# Side-chain swaps in a nanobody against RsfS

The target was ribosomal silencing factor RsfS from Alphaproteobacteria: MHRLVMTSLDDDQAVEAVSIPLAGKSSIADYMVIASGRSTRQVASMATKLAEKIKAECGCIVRIEGLPAADWVLLDAGDIIIHLFRPEVRSFYNLERMWQFGEAPAASAATPQA

The starting binder was a nanobody, numbered sequentially along its chain: QVQLVESGGGSAQPGGSLRLSCAVSGSGFFVFAMGWFRQAPGKQRELVARIRRVGDKTNYADSVKGRFTISRDNGWNTVYLQSNSLKPEDSAVYYCNVGVLRLDDLLLYDYWGQGTQVTVSS

Backbone model:
């Protein structure tokens, strides 16, 4: 799964893709992957292609949050957690607003924070 | 800084129920997952139940399926474990486990509660 994820991001020309092993650090996943796309359209395309490839090759359902806005997309594949950002969001965006819980700000439009 | 406060442990009769709670507080992080592990004397710590933020995905140990229910509040500040039909083999120290994304580096970190004893009399 991990190699599939990194290959898919590379094929889609993801910007600054990094992979961080979580073994010994977290019980929740094996890897965290962080990457950027150059536009919300590219971020959304990378996310849907990843989910499709993971399901087809690993039989794993990937849960996705942050679509269709695609400023920040979070993919949970169980063993691998993936963040996809626009570059402006990754370096500029106030990350505290991304962890809003319960009554999420309307601007986020993220479904799971309702 | 992440702070965890566990409650709801104690003693129960076989067939009884307990509700465990774990409150998460602090700033500078995004809660990604919350759950419970347990450890009986001489055994390894094992996952009991977990709820993941994306899709509210739940996972249970086979030994507790149908008896235990994990839930959370709307704000992801508190996780609950409703433990029904308790058996003597459920006796253990139960640990709250919270996985957070720290906002300063976007990395996933585990935090653990101090543990709460659950004792089911034989």
């Amino acid at each position: 799964m991990h190699r599939l994820v990194m290959t898919s991001l590379d094929d889609d020309q993801a910007v600054e893709a990094v992979s961080i092993p979580l073994a010994g650090k977290s019980s929740i996943a094996d890897y965290m992957v962080i990457a950027s796309g150059r536009s919300t359209r590219q971020v959304a395309s990378m996310a849907t292609k990843l989910a499709e490839k993971i399901k087809a090759e690993c039989g794993c359902i990937v849960r996705i949050e942050g679509l269709p806005a695609a400023d920040w997309v979070l993919l949970d594949a169980g063993d691998i957690i993936i963040h996809l950002f626009r570059p402006e969001v990754r370096s500029f965006y106030n990350l505290e607003r991304m962890w809003q819980f319960g009554e999420a700000p309307a601007a986020s439009a993220a479904t799971p924070q309702a | 800084q992440v702070q965890l406060v566990e409650s709801g442990g104690g003693s129960a009769q076989p067939g009884g129920s307990l509700r465990l709670s774990c409150a998460v507080s602090g700033s500078g992080f995004f809660v990604f997952a919350m759950g419970w592990f347990r450890q009986a004397p001489g055994k390894q710590r094992e996952l009991v139940a977990r709820i993941r933020r994306v899709g509210d995905k739940t996972n249970y140990a086979d030994s507790v399926k149908g008896r235990f229910t994990i839930s959370r509040d709307n704000g992801w500040n508190t996780v609950y474990l409703q433990s029904n039909s308790l058996k003597p083999e459920d006796s253990a120290v139960y640990y709250c486990n919270v996985g957070v994304l720290r906002l300063d580096d976007l990395l996933l970190y585990d935090y653990w509660g101090q543990g709460t004893q659950v004792t089911v009399s034989s």

All structures and binding changes here were predicted by computer, not measured in the laboratory.

## Trial 1

The binder received tyrosine in place of Phe32, leucine in place of Asn97, isoleucine in place of Leu106 and arginine in place of Asp110. Phe32 had rested on the target's Ile28, Leu74, Asp76 and Ile81, and Leu106 on its Phe85. Asn97 and Asp110 had both hydrogen-bonded to target Ser27, Asp110 also to Ser26.

Predicted binding was lower, with no reliable pose. Disrupting the bonds to the serines may have contributed.

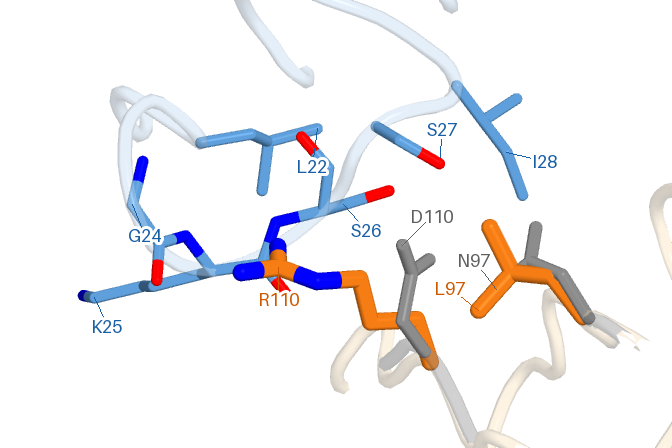
Arg110 and Leu97 near target Ser26, Ser27 and Ile28, overlaid on the earlier pose, with old side chains gray, new ones orange and target residues blue. These views use one predicted model apiece and draw its polar contacts as dashes; some don't hold up in repeat predictions, and the text doesn't count them.

## Trial 2

The starting design took serine in place of Gly99, which grazed target Ile28, and phenylalanine in place of Leu108, which nestled against the target's Leu22, Ser26, Ile28 and Met32.

The pair likely disfavored complex formation. Both swaps added bulk near Ile28, possibly too much in this setting, but the placement was too uncertain to tell.

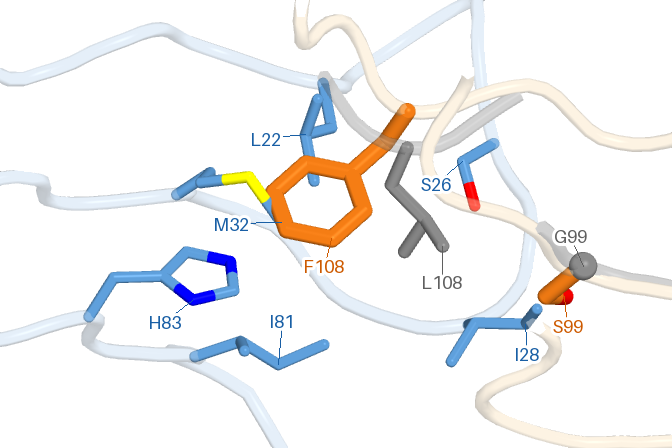
Phe108 and Ser99 overlaid on the earlier pose, near target Leu22, Ile28 and Met32.

## Trial 3

Leucine in place of Phe32 came with serine in place of Leu108. Both old side chains had covered target Ile28 and its hydrophobic neighbors.

The predicted verdict was impairment, and no dependable pose emerged. A small polar serine probably covered that greasy patch poorly.

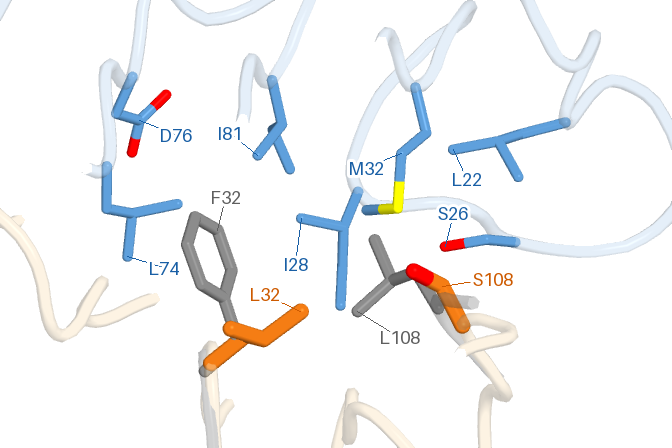
Ser108 and Leu32 overlaid on the earlier pose, near target Ile28, Met32 and Leu74.

## Trial 4

The binder's third variable loop, CDR3, received phenylalanine in place of Leu103, which touched target Leu95, and tyrosine in place of Asp104, which had no lasting contact.

Modelled binding was worse than that of the best design so far, still the starting one. Without a trustworthy pose, neither ring could be blamed.

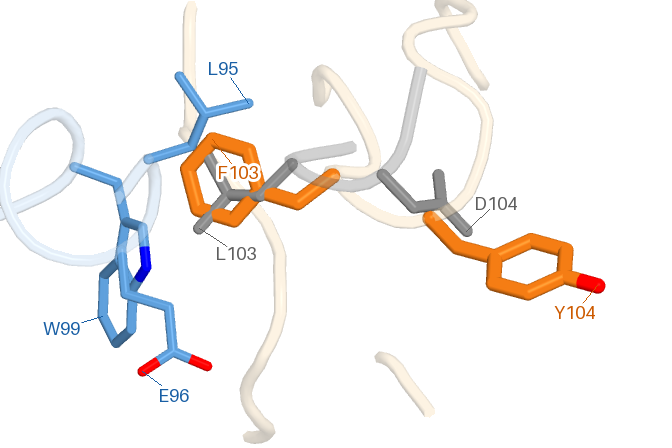
Phe103 and Tyr104 overlaid on the earlier pose, near target Leu95, Glu96 and Trp99.

## Trial 5

Tyrosine in place of Asp104 was next paired with arginine in place of Tyr109. Neither old residue had steadily touched the target.

These swaps decreased the predicted affinity and left the pose uncertain. Contacts offered no explanation, though such residues can help shape a loop.

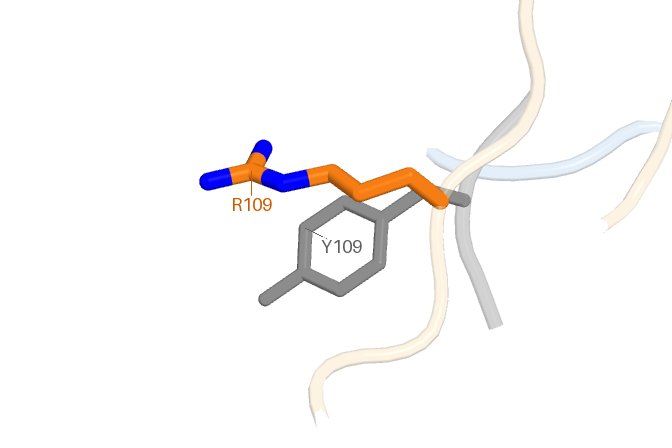
Arg109 overlaid on the earlier pose, with no target residue close enough to draw.

## Trial 6

The swaps were leucine in place of Gly55, which brushed the target's Arg63 and Glu65, and lysine in place of Leu106, which leaned on its Phe85.

Their computed effect was to reduce binding, with no settled pose. Lysine may have brought charge to a nonpolar contact, or losing glycine may have strained CDR2.

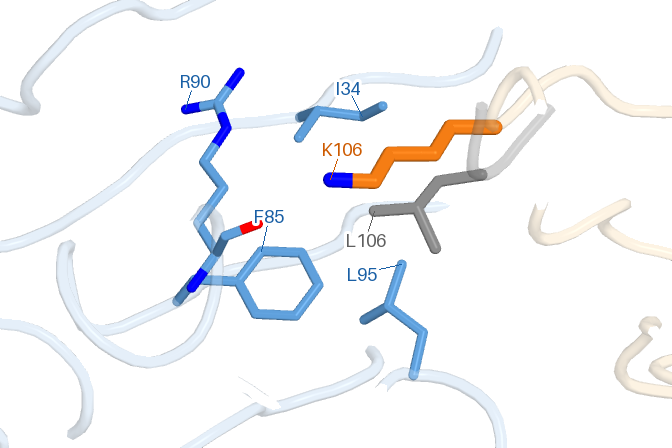
Lys106 overlaid on the earlier pose, near target Phe85, Arg90 and Leu95.

## Trial 7

Tyrosine in place of Arg53, which only skimmed target Glu65, accompanied phenylalanine in place of Leu108, on the patch around target Ile28 and Met32.

Predicted binding was lower and the placement unreliable. Phe108 had now featured in two losses, but never alone, so its own effect remained open.

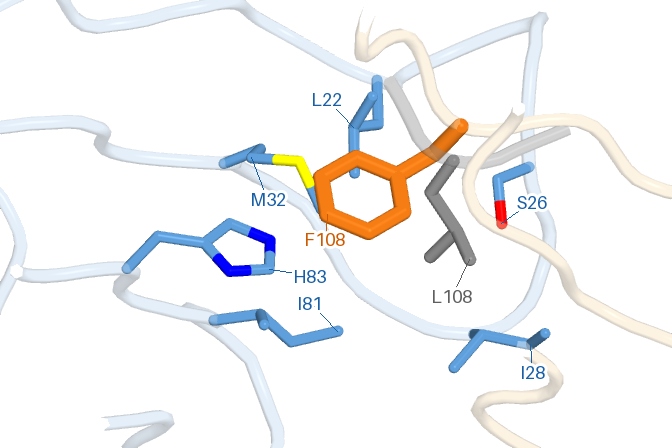
Phe108 overlaid on the earlier pose, near target Leu22, Ile28 and Met32.

## Trial 8

The starting design received leucine in place of Phe32, the ring on the target's Ile28, Leu74, Asp76 and Ile81, and serine in place of Arg102, which made no regular contact.

These swaps likely favored complex formation, and both were carried forward. The binder shifted, leaving Leu32 on the target's Ile28 and Asp76. Binder Phe30 reached target Glu65, while binder Arg52 lost its salt bridge to Asp76 and binder Arg53 approached the like-charged target Arg63. The benefit may have come from the overall repositioning, since these contacts did not clearly explain it.

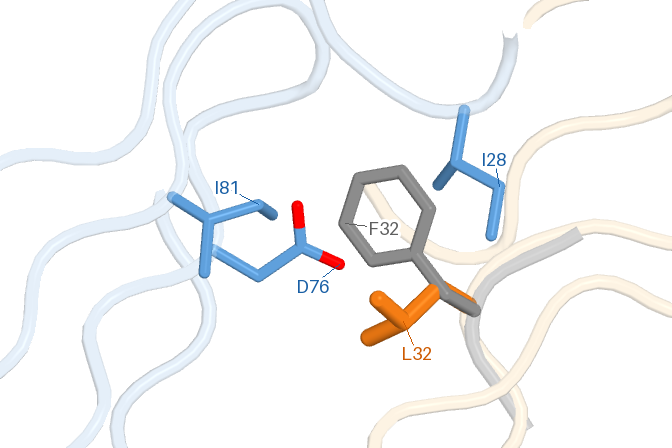
Leu32 near target Ile28, Asp76 and Ile81, with the old binder overlaid on the new pose.

## Trial 9

This design took isoleucine in place of Val54, which now sat against the target's Ile61, Val62 and Asp76, and serine in place of Asp110, now against its Ile28.

The predicted verdict was severe impairment, with no credible pose. Position 54 may have lacked room for another carbon, or position 110 may have needed its acid.

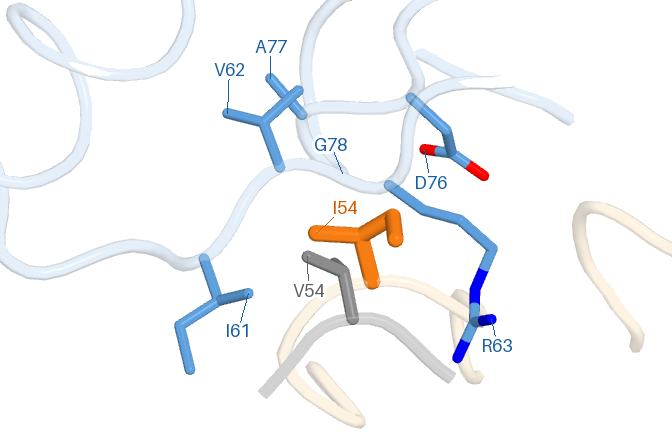
Ile54 beside target Ile61, Val62, Arg63 and Asp76.

## Trial 10

The binder lost two acids, with arginine in place of Asp104, at the edge of target Tyr93, and glycine in place of Asp110, beside target Ile28.

Modelled binding was far worse than that of the best design so far, and the pose was unresolved. Every variant lacking an acid at 110 had now lost, suggesting a role for that charge, although other swaps were always present.

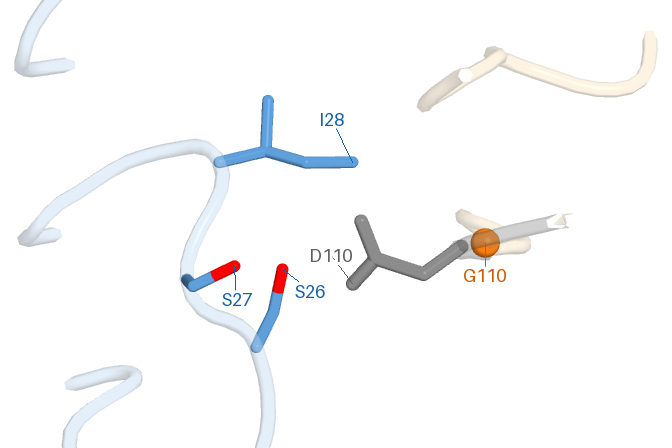
Gly110 overlaid on the earlier pose, near target Ser26, Ser27 and Ile28.

## Trial 11

Methionine in place of Phe30 came with asparagine in place of Gly99. The ring had lain across the target's Glu65, Trp72 and Leu74, and the glycine had just reached its Ile28.

The swaps sharply decreased the predicted affinity, leaving no convincing pose. Asparagine may have been too large there, or methionine too flexible.

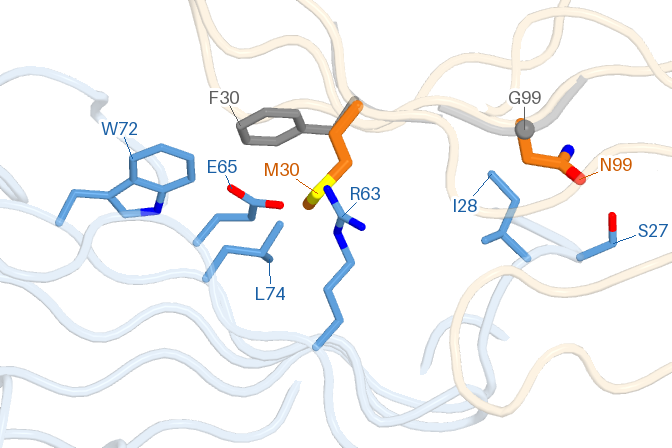
Met30 and Asn99 overlaid on the earlier pose, near target Ile28, Glu65, Trp72 and Leu74.

## Trial 12

CDR3 received valine in place of Leu103, which touched target Trp72, and threonine in place of Leu106, which sat among the target's Trp72, His83, Phe85, Tyr93 and Leu95.

The computed effect was to reduce binding greatly, with no firm placement. The shorter, beta-branched side chains probably filled this largely aromatic site less well.

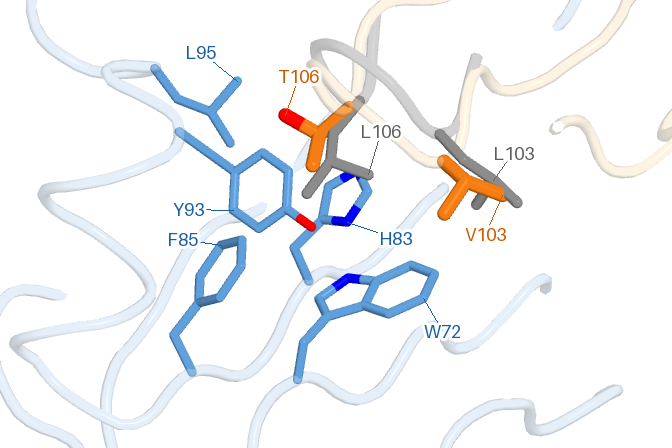
Thr106 and Val103 overlaid on the earlier pose, near target Trp72, Phe85 and Tyr93.

## Trial 13

Isoleucine in place of Phe30 removed the ring from the target's Glu65, Trp72 and Leu74. Glutamate in place of Asp110 lengthened the acid beside target Ile28.

Predicted binding was higher, and both swaps were kept. Ile30 touched only Glu65, while Glu110 stayed on Ile28 and hydrogen-bonded to the side chain and backbone of target Ser27. Its extra reach plausibly outweighed the lost packing, though neither swap was tested alone.

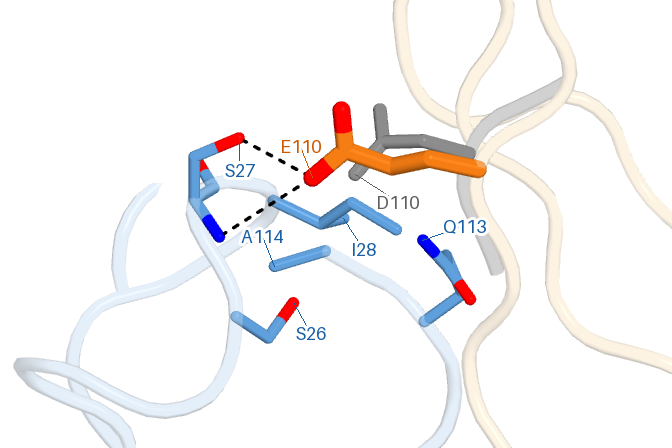
Glu110 beside target Ser26, Ser27 and Ile28.

## Trial 14

The updated design took methionine in place of Arg52, which hydrogen-bonded to the backbone of target Ile28, and methionine in place of Leu107, which lay on the target's Met98 and Trp99.

The pair likely disfavored complex formation strongly, and no reliable pose remained. Methionine could not supply arginine's hydrogen bond, one plausible cause.

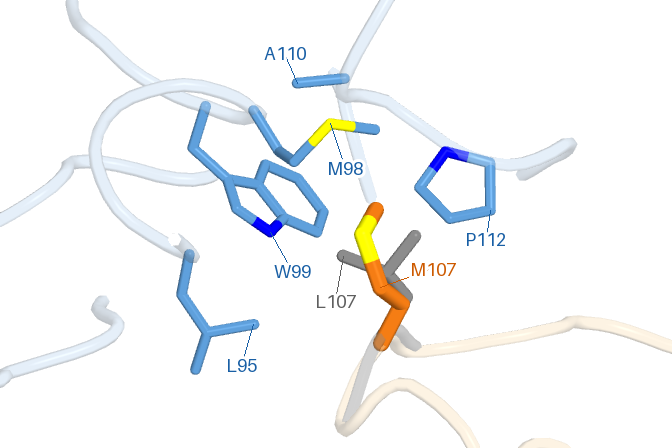
Met107 overlaid on the earlier pose, near target Leu95, Met98 and Trp99.

## Trial 15

The swaps were glycine in place of Arg50, tyrosine in place of Lys57, proline in place of Gly99 and isoleucine in place of Leu106. Arg50 had hydrogen-bonded to target Ser27, and Lys57 and Gly99 had grazed the target's Asp79 and Ile28, respectively. Leu106 had contacted its Trp72, Phe85, Tyr93 and Leu95.

The predicted verdict was heavy impairment, with the placement in doubt. Lost hydrogen bonds, a stiffened loop or altered branching at 106 could each have contributed.

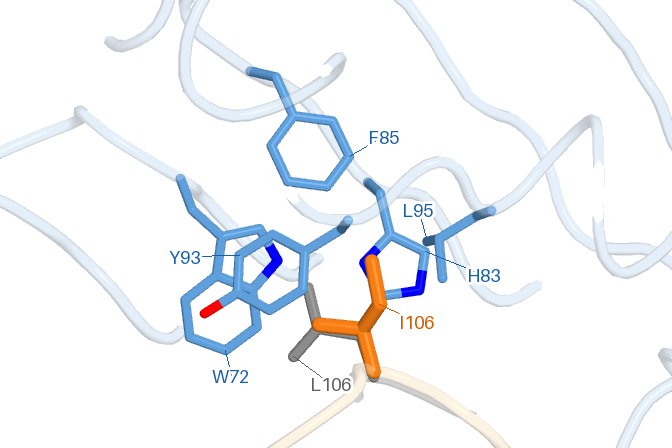
Ile106 overlaid on the earlier pose, near target Trp72, Phe85, Tyr93 and Leu95.

## Trial 16

The binder received phenylalanine in place of Leu32, glutamate in place of Arg52, isoleucine in place of Val54 and glutamate in place of Leu107. Leu32 and Arg52 had engaged target Ile28. Val54 had touched the target's Arg63, Asp76 and Ala77, and Leu107 its Met98 and Trp99.

Modelled binding was far worse than that of the best design so far, with no dependable pose. Glu52 may have been repelled by target Asp76, and Glu107 probably suited its hydrophobic neighbors poorly.

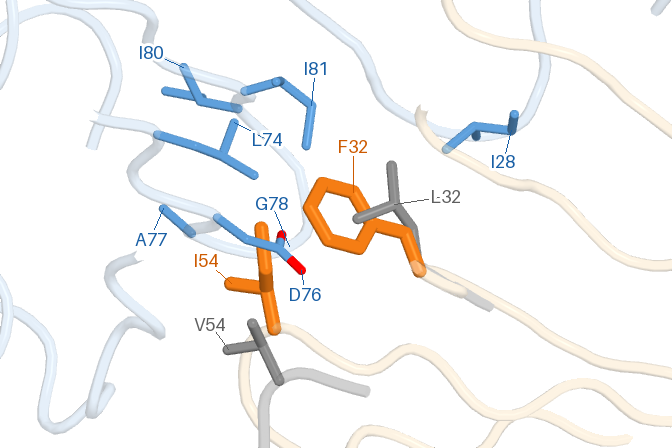
Ile54 and Phe32 overlaid on the earlier pose, near target Ile28, Leu74 and Asp76.

## Trial 17

Tyrosine in place of Ile30 came with phenylalanine in place of both Leu103 and Leu108, and aspartate in place of Glu110. On the target, Ile30 had touched Glu65, Leu103 had touched Trp72, and Leu108 had touched Ile28 and Met32. Glu110 had hydrogen-bonded to target Ser27.

The swaps increased the predicted affinity, and all four were carried forward. In a shifted pose, Tyr30 spread over the target's Arg63, Glu65 and Leu74 and hydrogen-bonded to its Asp76. Phe103 stayed on Trp72, its backbone bonding to target Tyr93, while Phe108 added the target's Ser26 and Trp99. Binder Arg52 regained its salt bridge to Asp76, but Arg50 and Asp110 no longer bonded to target Ser27.

Broader aromatic packing probably helped. Both phenylalanines had appeared in earlier losses, so their value seemed to depend on the pose and accompanying swaps.

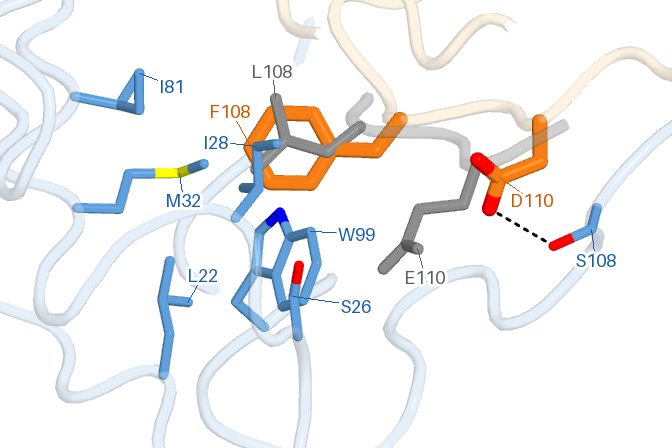
Phe108 and Asp110 near target Ile28, Met32, Trp99 and Ser108.

## Trial 18

This design received glycine in place of Asp56 and serine in place of Gly99. Neither old residue had a steady target contact.

The computed effect was to boost binding, and both swaps were retained. Gly56 made no lasting contact and Ser99 only brushed target Ile28, so contacts did not explain the gain. Loop shape may have mattered, and Ser99 had fared differently in trial 2, in another setting.

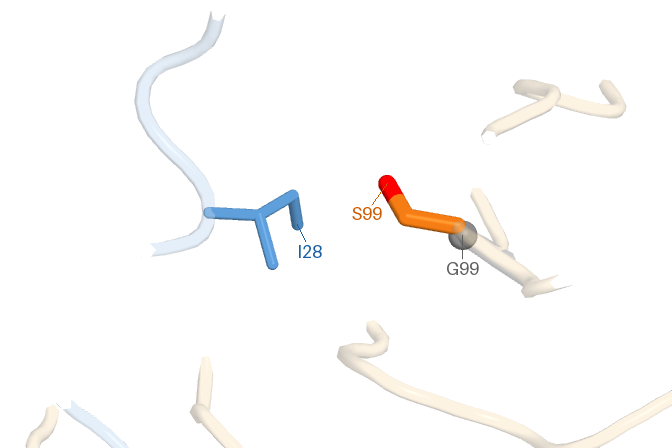
Ser99 beside target Ile28.

## What the predictions favor

The design from trial 18 was the best overall, with a confidently modelled interface and far better predicted binding than the start: QVQLVESGGGSAQPGGSLRLSCAVSGSGFYVLAMGWFRQAPGKQRELVARIRRVGGKTNYADSVKGRFTISRDNGWNTVYLQSNSLKPEDSAVYYCNVSVLSFDDLLFYDYWGQGTQVTVSS

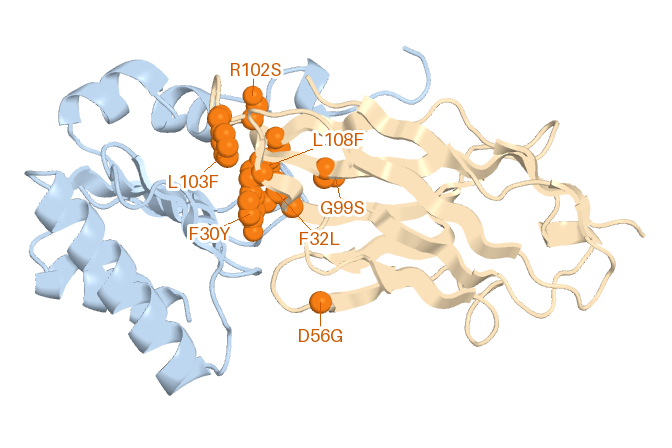
The final complex, with the target pale blue, the binder pale orange and side chains that differ from the start shown as orange spheres.

The predictions favor hydrophobic coverage of two target patches. Around Ile28, Met32 and Trp99, that came from binder Phe108, with Leu32 also on Ile28. At the site formed by Trp72, His83, Phe85, Tyr93 and Leu95, it came from binder Leu106, with Phe103 on Trp72. Every variant that replaced Leu106 lost, even with isoleucine.

Around target Asp76, the predictions favor complementary polar groups: tyrosine at binder position 30 for packing and a hydrogen bond, and arginine at 52 for a salt bridge and bonds to the backbone of target Ile28 and Gly78. A compact valine suited neighboring position 54. All improved designs also kept an acid at 110, although it made no steady contact in the final complex.

The predictions argue against polar or charged side chains at binder positions 106 to 108, isoleucine at 54, and the removal of Arg52 or the acids at 104 and 110. Because swaps always came in groups, these remain inferences about combinations, and a side chain from a losing variant could still belong in a better one.